Side-chain substitutions in a nanobody designed against ThiS

An arginine on a helix, next to an exposed strand, marks the binding site on the thiamine biosynthesis protein ThiS from Thermodesulfobacteriota. All structures and binding outcomes here are computed, and none comes from experiment.

Target sequence: MVIVNFRLSEIGRVVISLNDPEKWETLVQRCAARSAIELGTILAVRRGRLLQGDDLVADGDEIEVFPALSGG

Starting nanobody: EVQLVESGGGTVQPGGSLRLSCEVSGTIFINQNNGWDRQAPGKQRELVATIYSNGRTIYADSVKGRFAISRDKDKNTVYLEMNNLKPEDTAVYYCDVFAYDVQRGHWTLSWGQGTQVTVSS

Computed backbone of the complex, before any changes:
């Protein structure tokens, strides 16, 4: 499973059961669509490194998501 | 442990109809939101329809007016009625659940293995 922590957001922690690896941008869009919460611009961090939209997310990943406040 | 099982897929001619079913089992959630997405060969996964816990529905533009999502809470089953099917609707259709687990204090997102829909002329 994948853990996504939406920091400074009312969504909070989401636990995701992936069958196969999936692009981060697709996964985050599915979370937003199903929650009905608009995320705005975000930054995602995995193991201390920025996560790009086309990076694959797989079972065992833990991702920290922050709002990109200064970038609007 | 959450399980989602899709059924109802098959092959139909253009203009035909299918009704997909998705049975959700293994645990009980609150504030359950359900949805369908699809993936055609060589294409990105596409959101098709969402039904929220309050009954509100949202559809992708490509399926508005042709598809209808519904839910039977007694059977914990989600449906996708697909009408006026087109070859472009050919894909594997996945159902999902986004629901709050009160005991653990987090949301859960899970989906099934998918069911094939083929629209051939």
């Amino acid at each position: 499973m994948v853990i996504v922590n939406f920091r400074l957001s009312e969504i909070g922690r989401v636990v995701i059961s992936l069958n196969d690896p999936e692009k981060w941008e697709t996964l985050v869009q599915r979370c937003a669509a199903r929650s009905a919460i608009e995320l705005g611009t975000i930054l995602a961090v995995r193991r201390g490194r920025l996560l790009q939209g086309d990076d694959l997310v797989a079972d065992g990943d833990e991702i920290e998501v922050f709002p990109a406040l200064s970038g609007g | 442990e959450v399980q989602l099982v899709e059924s109802g897929g098959g092959t139909v001619q253009p203009g035909g109809s299918l009704r997909l079913s998705c049975e959700v089992s293994g645990t009980i959630f609150i504030n359950q939101n359900n949805g369908w997405d699809r993936q055609a060969p060589g294409k990105q996964r596409e959101l098709v329809a969402t039904i929220y816990s309050n009954g509100r529905t949202i559809y992708a533009d490509s399926v508005k007016g042709r598809f209808a999502i519904s839910r039977d809470k007694d059977k914990n089953t989600v449906y996708l009625e697909m009408n006026n099917l087109k070859p472009e609707d050919t894909a594997v259709y996945y159902c999902d659940v986004f629901a709050y687990d009160v005991q653990r204090g987090h949301w859960t997102l899970s989906w099934g293995q998918g069911t094939q829909v083929t629209v051939s002329s």

Numbering is sequential along each chain, not by an antibody scheme. The arginine is target R34, initially contacted by binder N33, W36, T50, D96 and F98, while CDR3 pairs with the target backbone at R13, V15 and S17. All substitutions are in the binder, and each mutant is made from the best design so far, called the parent.

(1) The complex bearing T to E at position 50 is predicted to be looser than the parent's. In CDR2, threonine hydrogen-bonds to target R34, whereas glutamate packs against it and forms a salt bridge. The backbone hydrogen bond from binder W36 to that arginine disappears, so the new charge pair may disturb the existing arrangement.

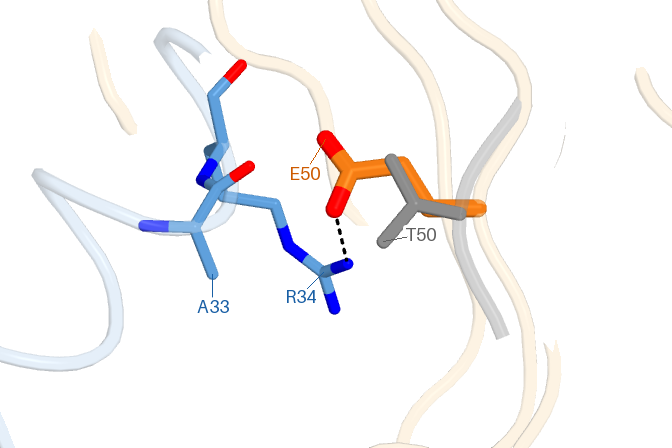
T to E at position 50 near target A33 and R34, with the old side chain gray, the new one orange and target residues blue. Throughout, dashed lines are the polar contacts of just the one model drawn; the discussion ignores those that don't recur across predictions.

(2) With G to H at position 35, predicted binding weakens. This CDR1 glycine only grazes target R34, and the histidine mutant cannot be placed reliably. A ring may not fit where there was no side chain.

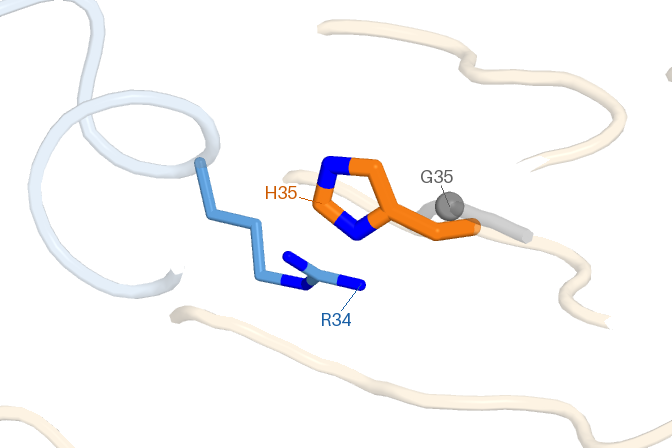
G to H at position 35, with target R34.

(3) Relative to the parent, Y to S at position 52 is predicted to bind worse. The CDR2 tyrosine hydrogen-bonds to the backbone of target A33 and rests against target A36. Serine keeps a hydroxyl but makes no consistent contact, presumably for lack of reach.

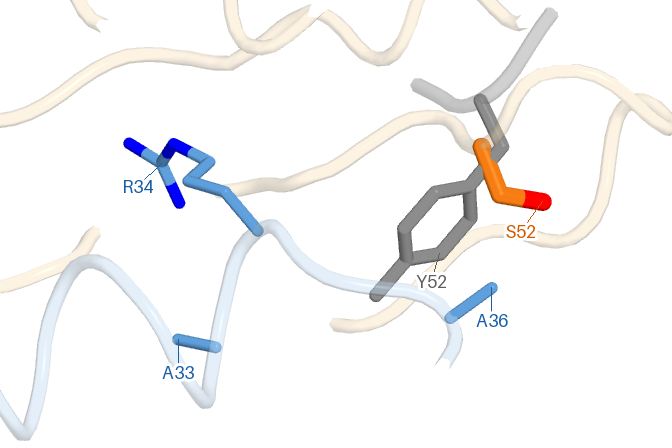
Y to S at position 52, with target A33, R34 and A36.

(4) D to E at position 96 is expected to loosen the complex. Both acids pack against target R34 and form a salt bridge with it, and glutamate also reaches target R30. Binder L47 and A49 gain contacts with target R34 too, so the contacts do not explain the decline.

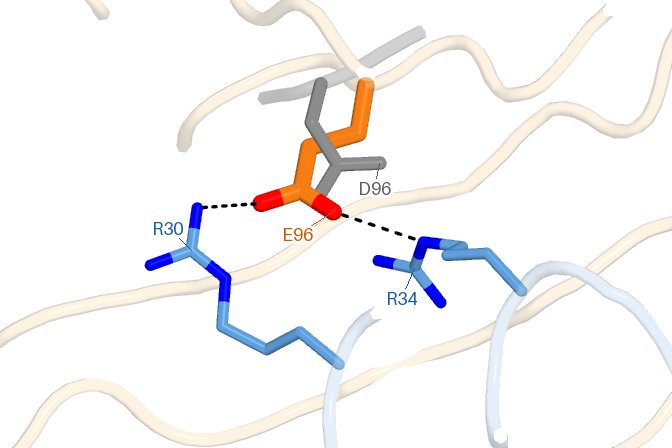
D to E at position 96, with target R30 and R34.

(5) With F to W at position 98, predicted binding holds about steady. Either CDR3 ring lies against target V14, R34 and S35. Binder L109 gains packing on target R34, while binder Y52 loses its hydrogen bond to target A33, changes that may offset each other. Phenylalanine stays.

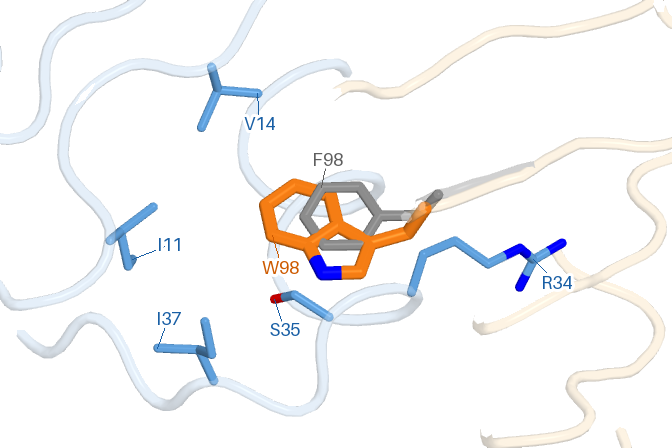
F to W at position 98, with target I11, V14, R34, S35 and I37.

(6) Compared with the parent, F to Y at position 98 is expected to bind worse. Tyrosine touches the same target V14, R34 and S35, leaving no obvious cause. Since the larger tryptophan is tolerated, the cost may lie in sheltering a hydroxyl rather than in bulk.

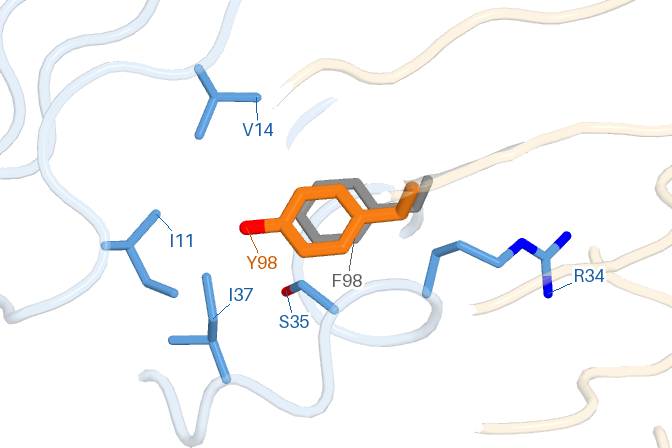
F to Y at position 98, with target I11, V14, R34, S35 and I37.

(7) The complex bearing L to F at position 109 is predicted to be tighter than the parent's. Both CDR3 residues form backbone hydrogen bonds with target V15 and S17 and pack against target I16, but phenylalanine also reaches target R30, C31 and R34. Its ring appears to fill the space between strand and helix. This mutant becomes the parent.

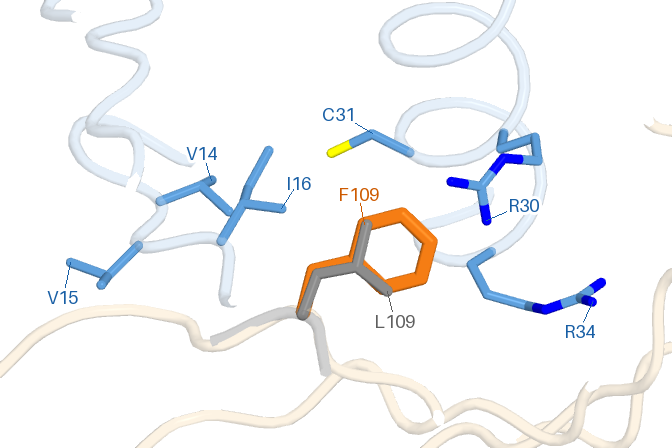
L to F at position 109, with target V14, V15, I16, R30, C31 and R34.

(8) With F to T at position 109, predicted binding weakens sharply. Threonine keeps the backbone pairing and the contact with target I16 but gives up the helix, probably being too small to reach it. Binder T108 gains a hydrogen bond to the backbone of target V15, while binder S110 loses one to target S17.

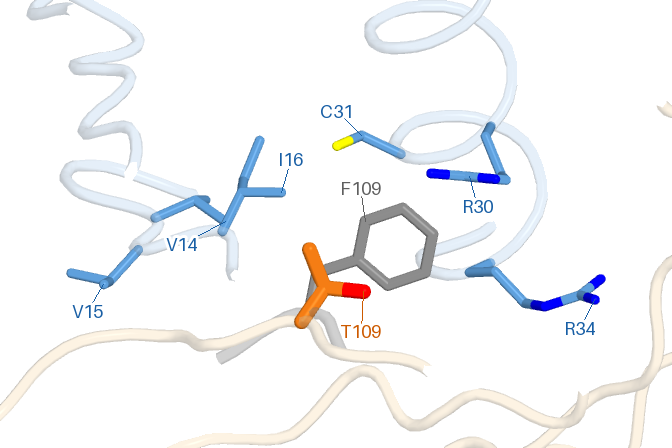
F to T at position 109, with target V14, V15, I16, R30, C31 and R34.

(9) Relative to the parent, N to Q at position 34 together with T to I at position 108 is predicted to bind better. Either amide at binder position 34 only brushes target R34. In CDR3, threonine grazes target V15, and isoleucine grazes both target V14 and V15. Such light contacts explain little, and neither substitution can be credited alone. Both are carried forward.

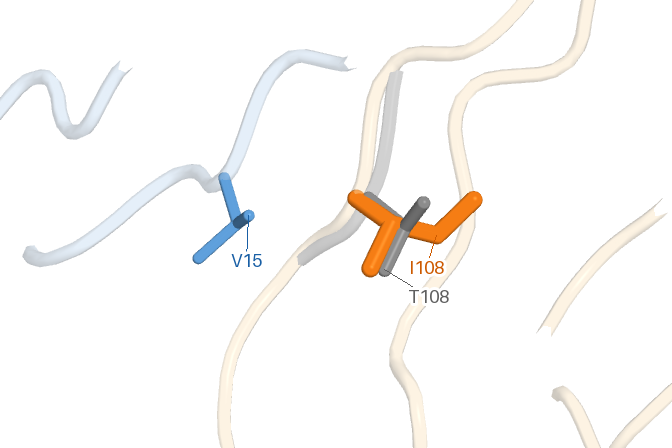
T to I at position 108, with target V15.

(10) Y to P at position 52 with F to D at position 98 is expected to give a much looser complex. In the parent, the tyrosine contacts target A33 and A36, and the phenylalanine packs on target V14, C31, R34 and S35. The mutant has no dependable placement. Losing the aromatic rings and putting a charge against nonpolar surface are plausible causes, but cannot be separated.

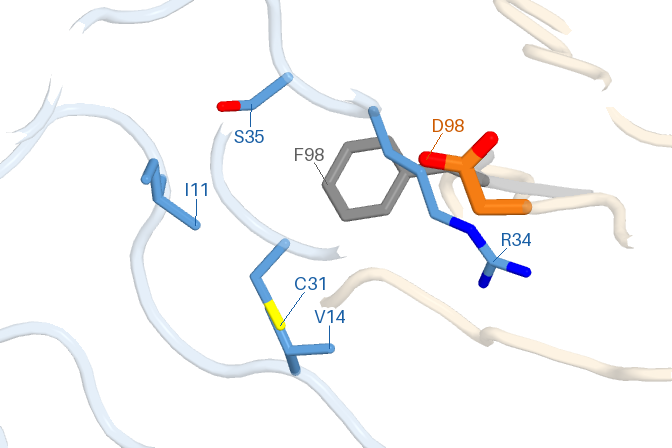
F to D at position 98, with target I11, V14, C31, R34 and S35.

(11) With N to L at position 33 and D to E at position 96, predicted binding drops steeply. The parent's asparagine hydrogen-bonds to the backbone of target R34, and its aspartate pairs with that arginine's charge. The mutant's position on the target is uncertain. Leucine's side chain cannot form hydrogen bonds, but glutamate was already unfavorable in an earlier parent, so both may contribute.

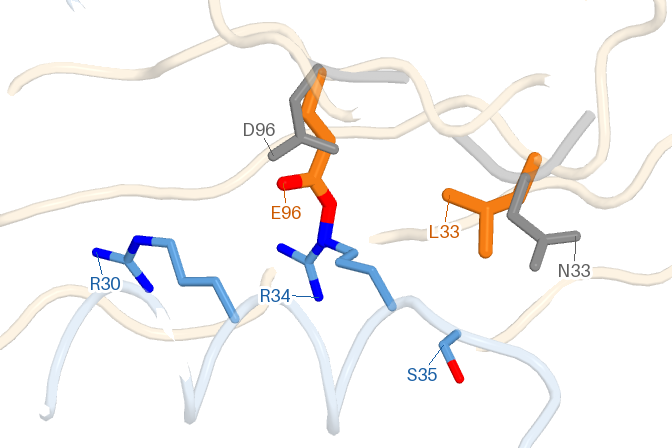
D to E at position 96 and N to L at position 33, with target R30, R34 and S35.

(12) Against the parent, G to Y at position 35 with F to R at position 98 is predicted to bind far worse. No reliable binding arrangement emerges. Tyrosine may crowd target R34, which glycine only skims, and the new arginine replaces a well-packed ring with a like charge near that same residue. Their shares are unknown.

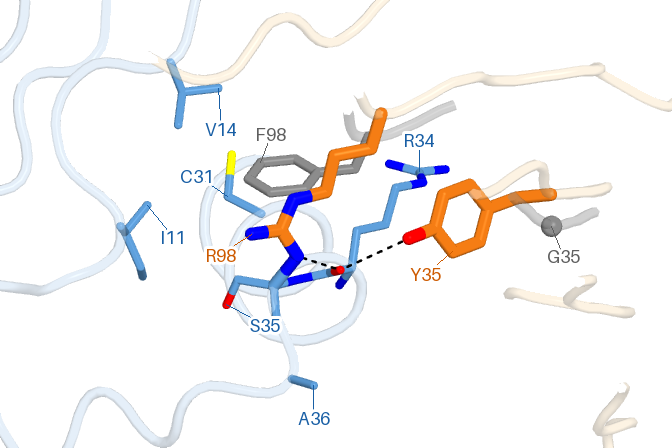
F to R at position 98 and G to Y at position 35, with target I11, V14, C31, R34, S35 and A36.

(13) The complex bearing G to I at position 35 is modelled as far looser than the parent's. Isoleucine packs on target R34 more fully than glycine, but the backbone hydrogen bonds from binder W36 and A49 to that arginine vanish, as does binder L47's packing on target R30. New salt bridges, from binder D37 to target R34 and binder D96 to target R30, suggest that the arginines are displaced.

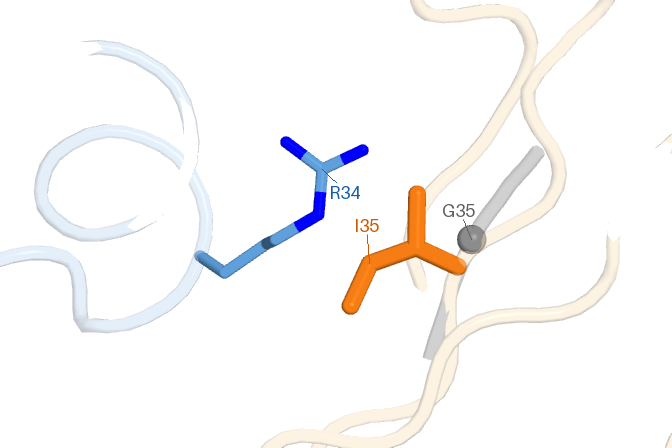
G to I at position 35, with target R34.

(14) With G to N at position 35, predicted binding weakens greatly. Like glycine, asparagine hardly meets target R34, yet binder W36 again loses its backbone hydrogen bond, and binder D37 switches its salt bridge from target R30 to R34. Polar and nonpolar replacements both fare poorly, suggesting a need for glycine's small size or backbone freedom.

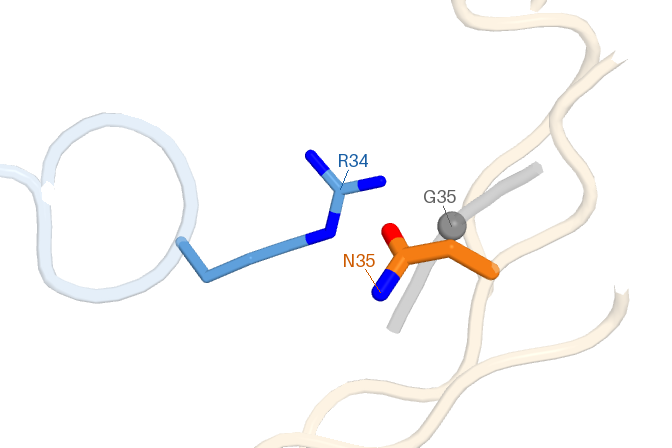
G to N at position 35, with target R34.

(15) Relative to the parent, D to I at position 96 is expected to bind worse. Isoleucine packs on target R34 but cannot form the salt bridge. Binder D37 pairs with that arginine instead and binder R45 gains bonds to target E22 and T26, while binder N33 and F98 lose contacts. Taken with the glutamate result, this suggests that both charge and length matter.

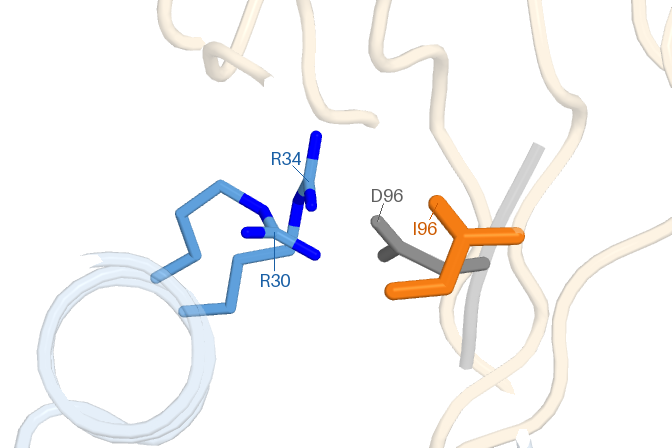
D to I at position 96, with target R30 and R34.

(16) F to I at position 109 is predicted to make the complex much looser. Isoleucine retains the backbone pairing and packs on target I16 and C31, but misses target R30 and R34. Binder F98 also loses contact with target V14 and C31. Hydrophobicity alone seems insufficient, as only the phenylalanine ring spans from the strand to both arginines.

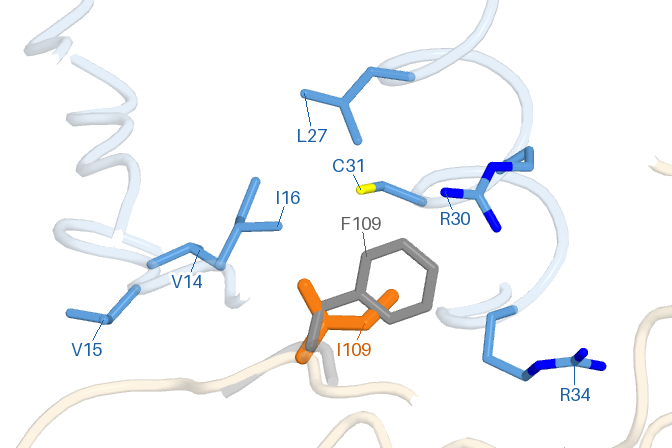
F to I at position 109, with target V14, V15, I16, L27, R30, C31 and R34.

(17) With W to H at position 107, predicted binding improves. Both CDR3 residues hydrogen-bond to the backbone of target I11, pack on target I11 and V14, and pair backbone to backbone with target R13 and V15. The smaller ring may fit more easily, although the unchanged contacts do not account for the gain. This mutant becomes the parent.

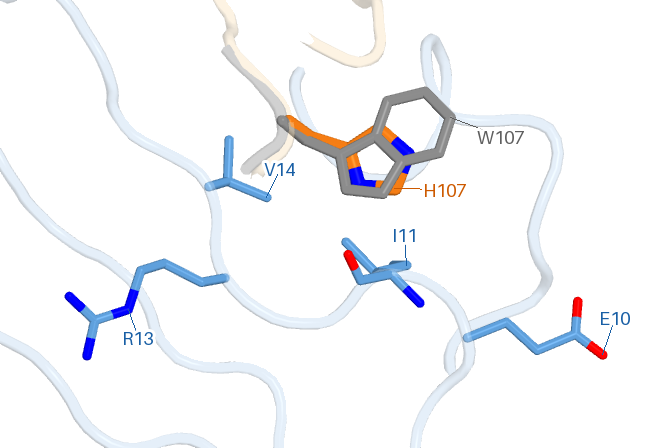
W to H at position 107, with target E10, I11, R13 and V14.

(18) Compared with the parent, N to D at position 54 is predicted to bind about the same. Neither residue at this CDR2 position contacts the target consistently, so the added charge presumably has little to act on. Asparagine stays.

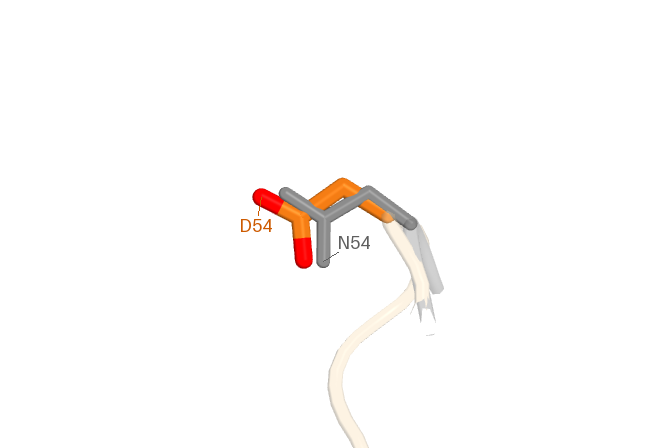
N to D at position 54, with no target residue near enough to be drawn.

The best design overall is mutant 17, which carries N to Q at position 34, W to H at position 107, T to I at position 108 and L to F at position 109. Its interface is modelled confidently, and it is predicted to bind far better than the starting nanobody.

Final nanobody: EVQLVESGGGTVQPGGSLRLSCEVSGTIFINQNQGWDRQAPGKQRELVATIYSNGRTIYADSVKGRFAISRDKDKNTVYLEMNNLKPEDTAVYYCDVFAYDVQRGHHIFSWGQGTQVTVSS

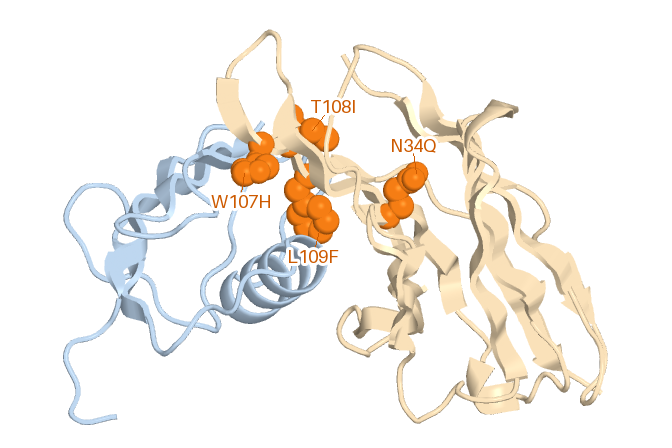
The final complex, with the target pale blue, the binder pale orange and side chains that differ from the start as orange spheres.

The predictions favor a binder that grips both the strand and the helix of ThiS. CDR3 positions 107 and 109 pair with the target backbone at R13, V15 and S17, with histidine preferred to tryptophan at 107. Phenylalanine at 109 links target I16 to the helix, and phenylalanine or tryptophan at 98 covers target V14, R34 and S35. Binder Q34 and I108 are favored as a pair.

Around target R34, the models favor a short acid at binder position 96, threonine at 50, glycine at 35 and the hydrogen-bonding asparagine at 33, with tyrosine at 52 reaching target A33 and A36. They disfavor each side chain tried at 35, small or aliphatic residues at 109, tyrosine at 98 and probably a charge there too. Glutamate at 50 or 96 is also disfavored, so an extra salt bridge to this arginine-rich helix is no guarantee of tighter predicted binding.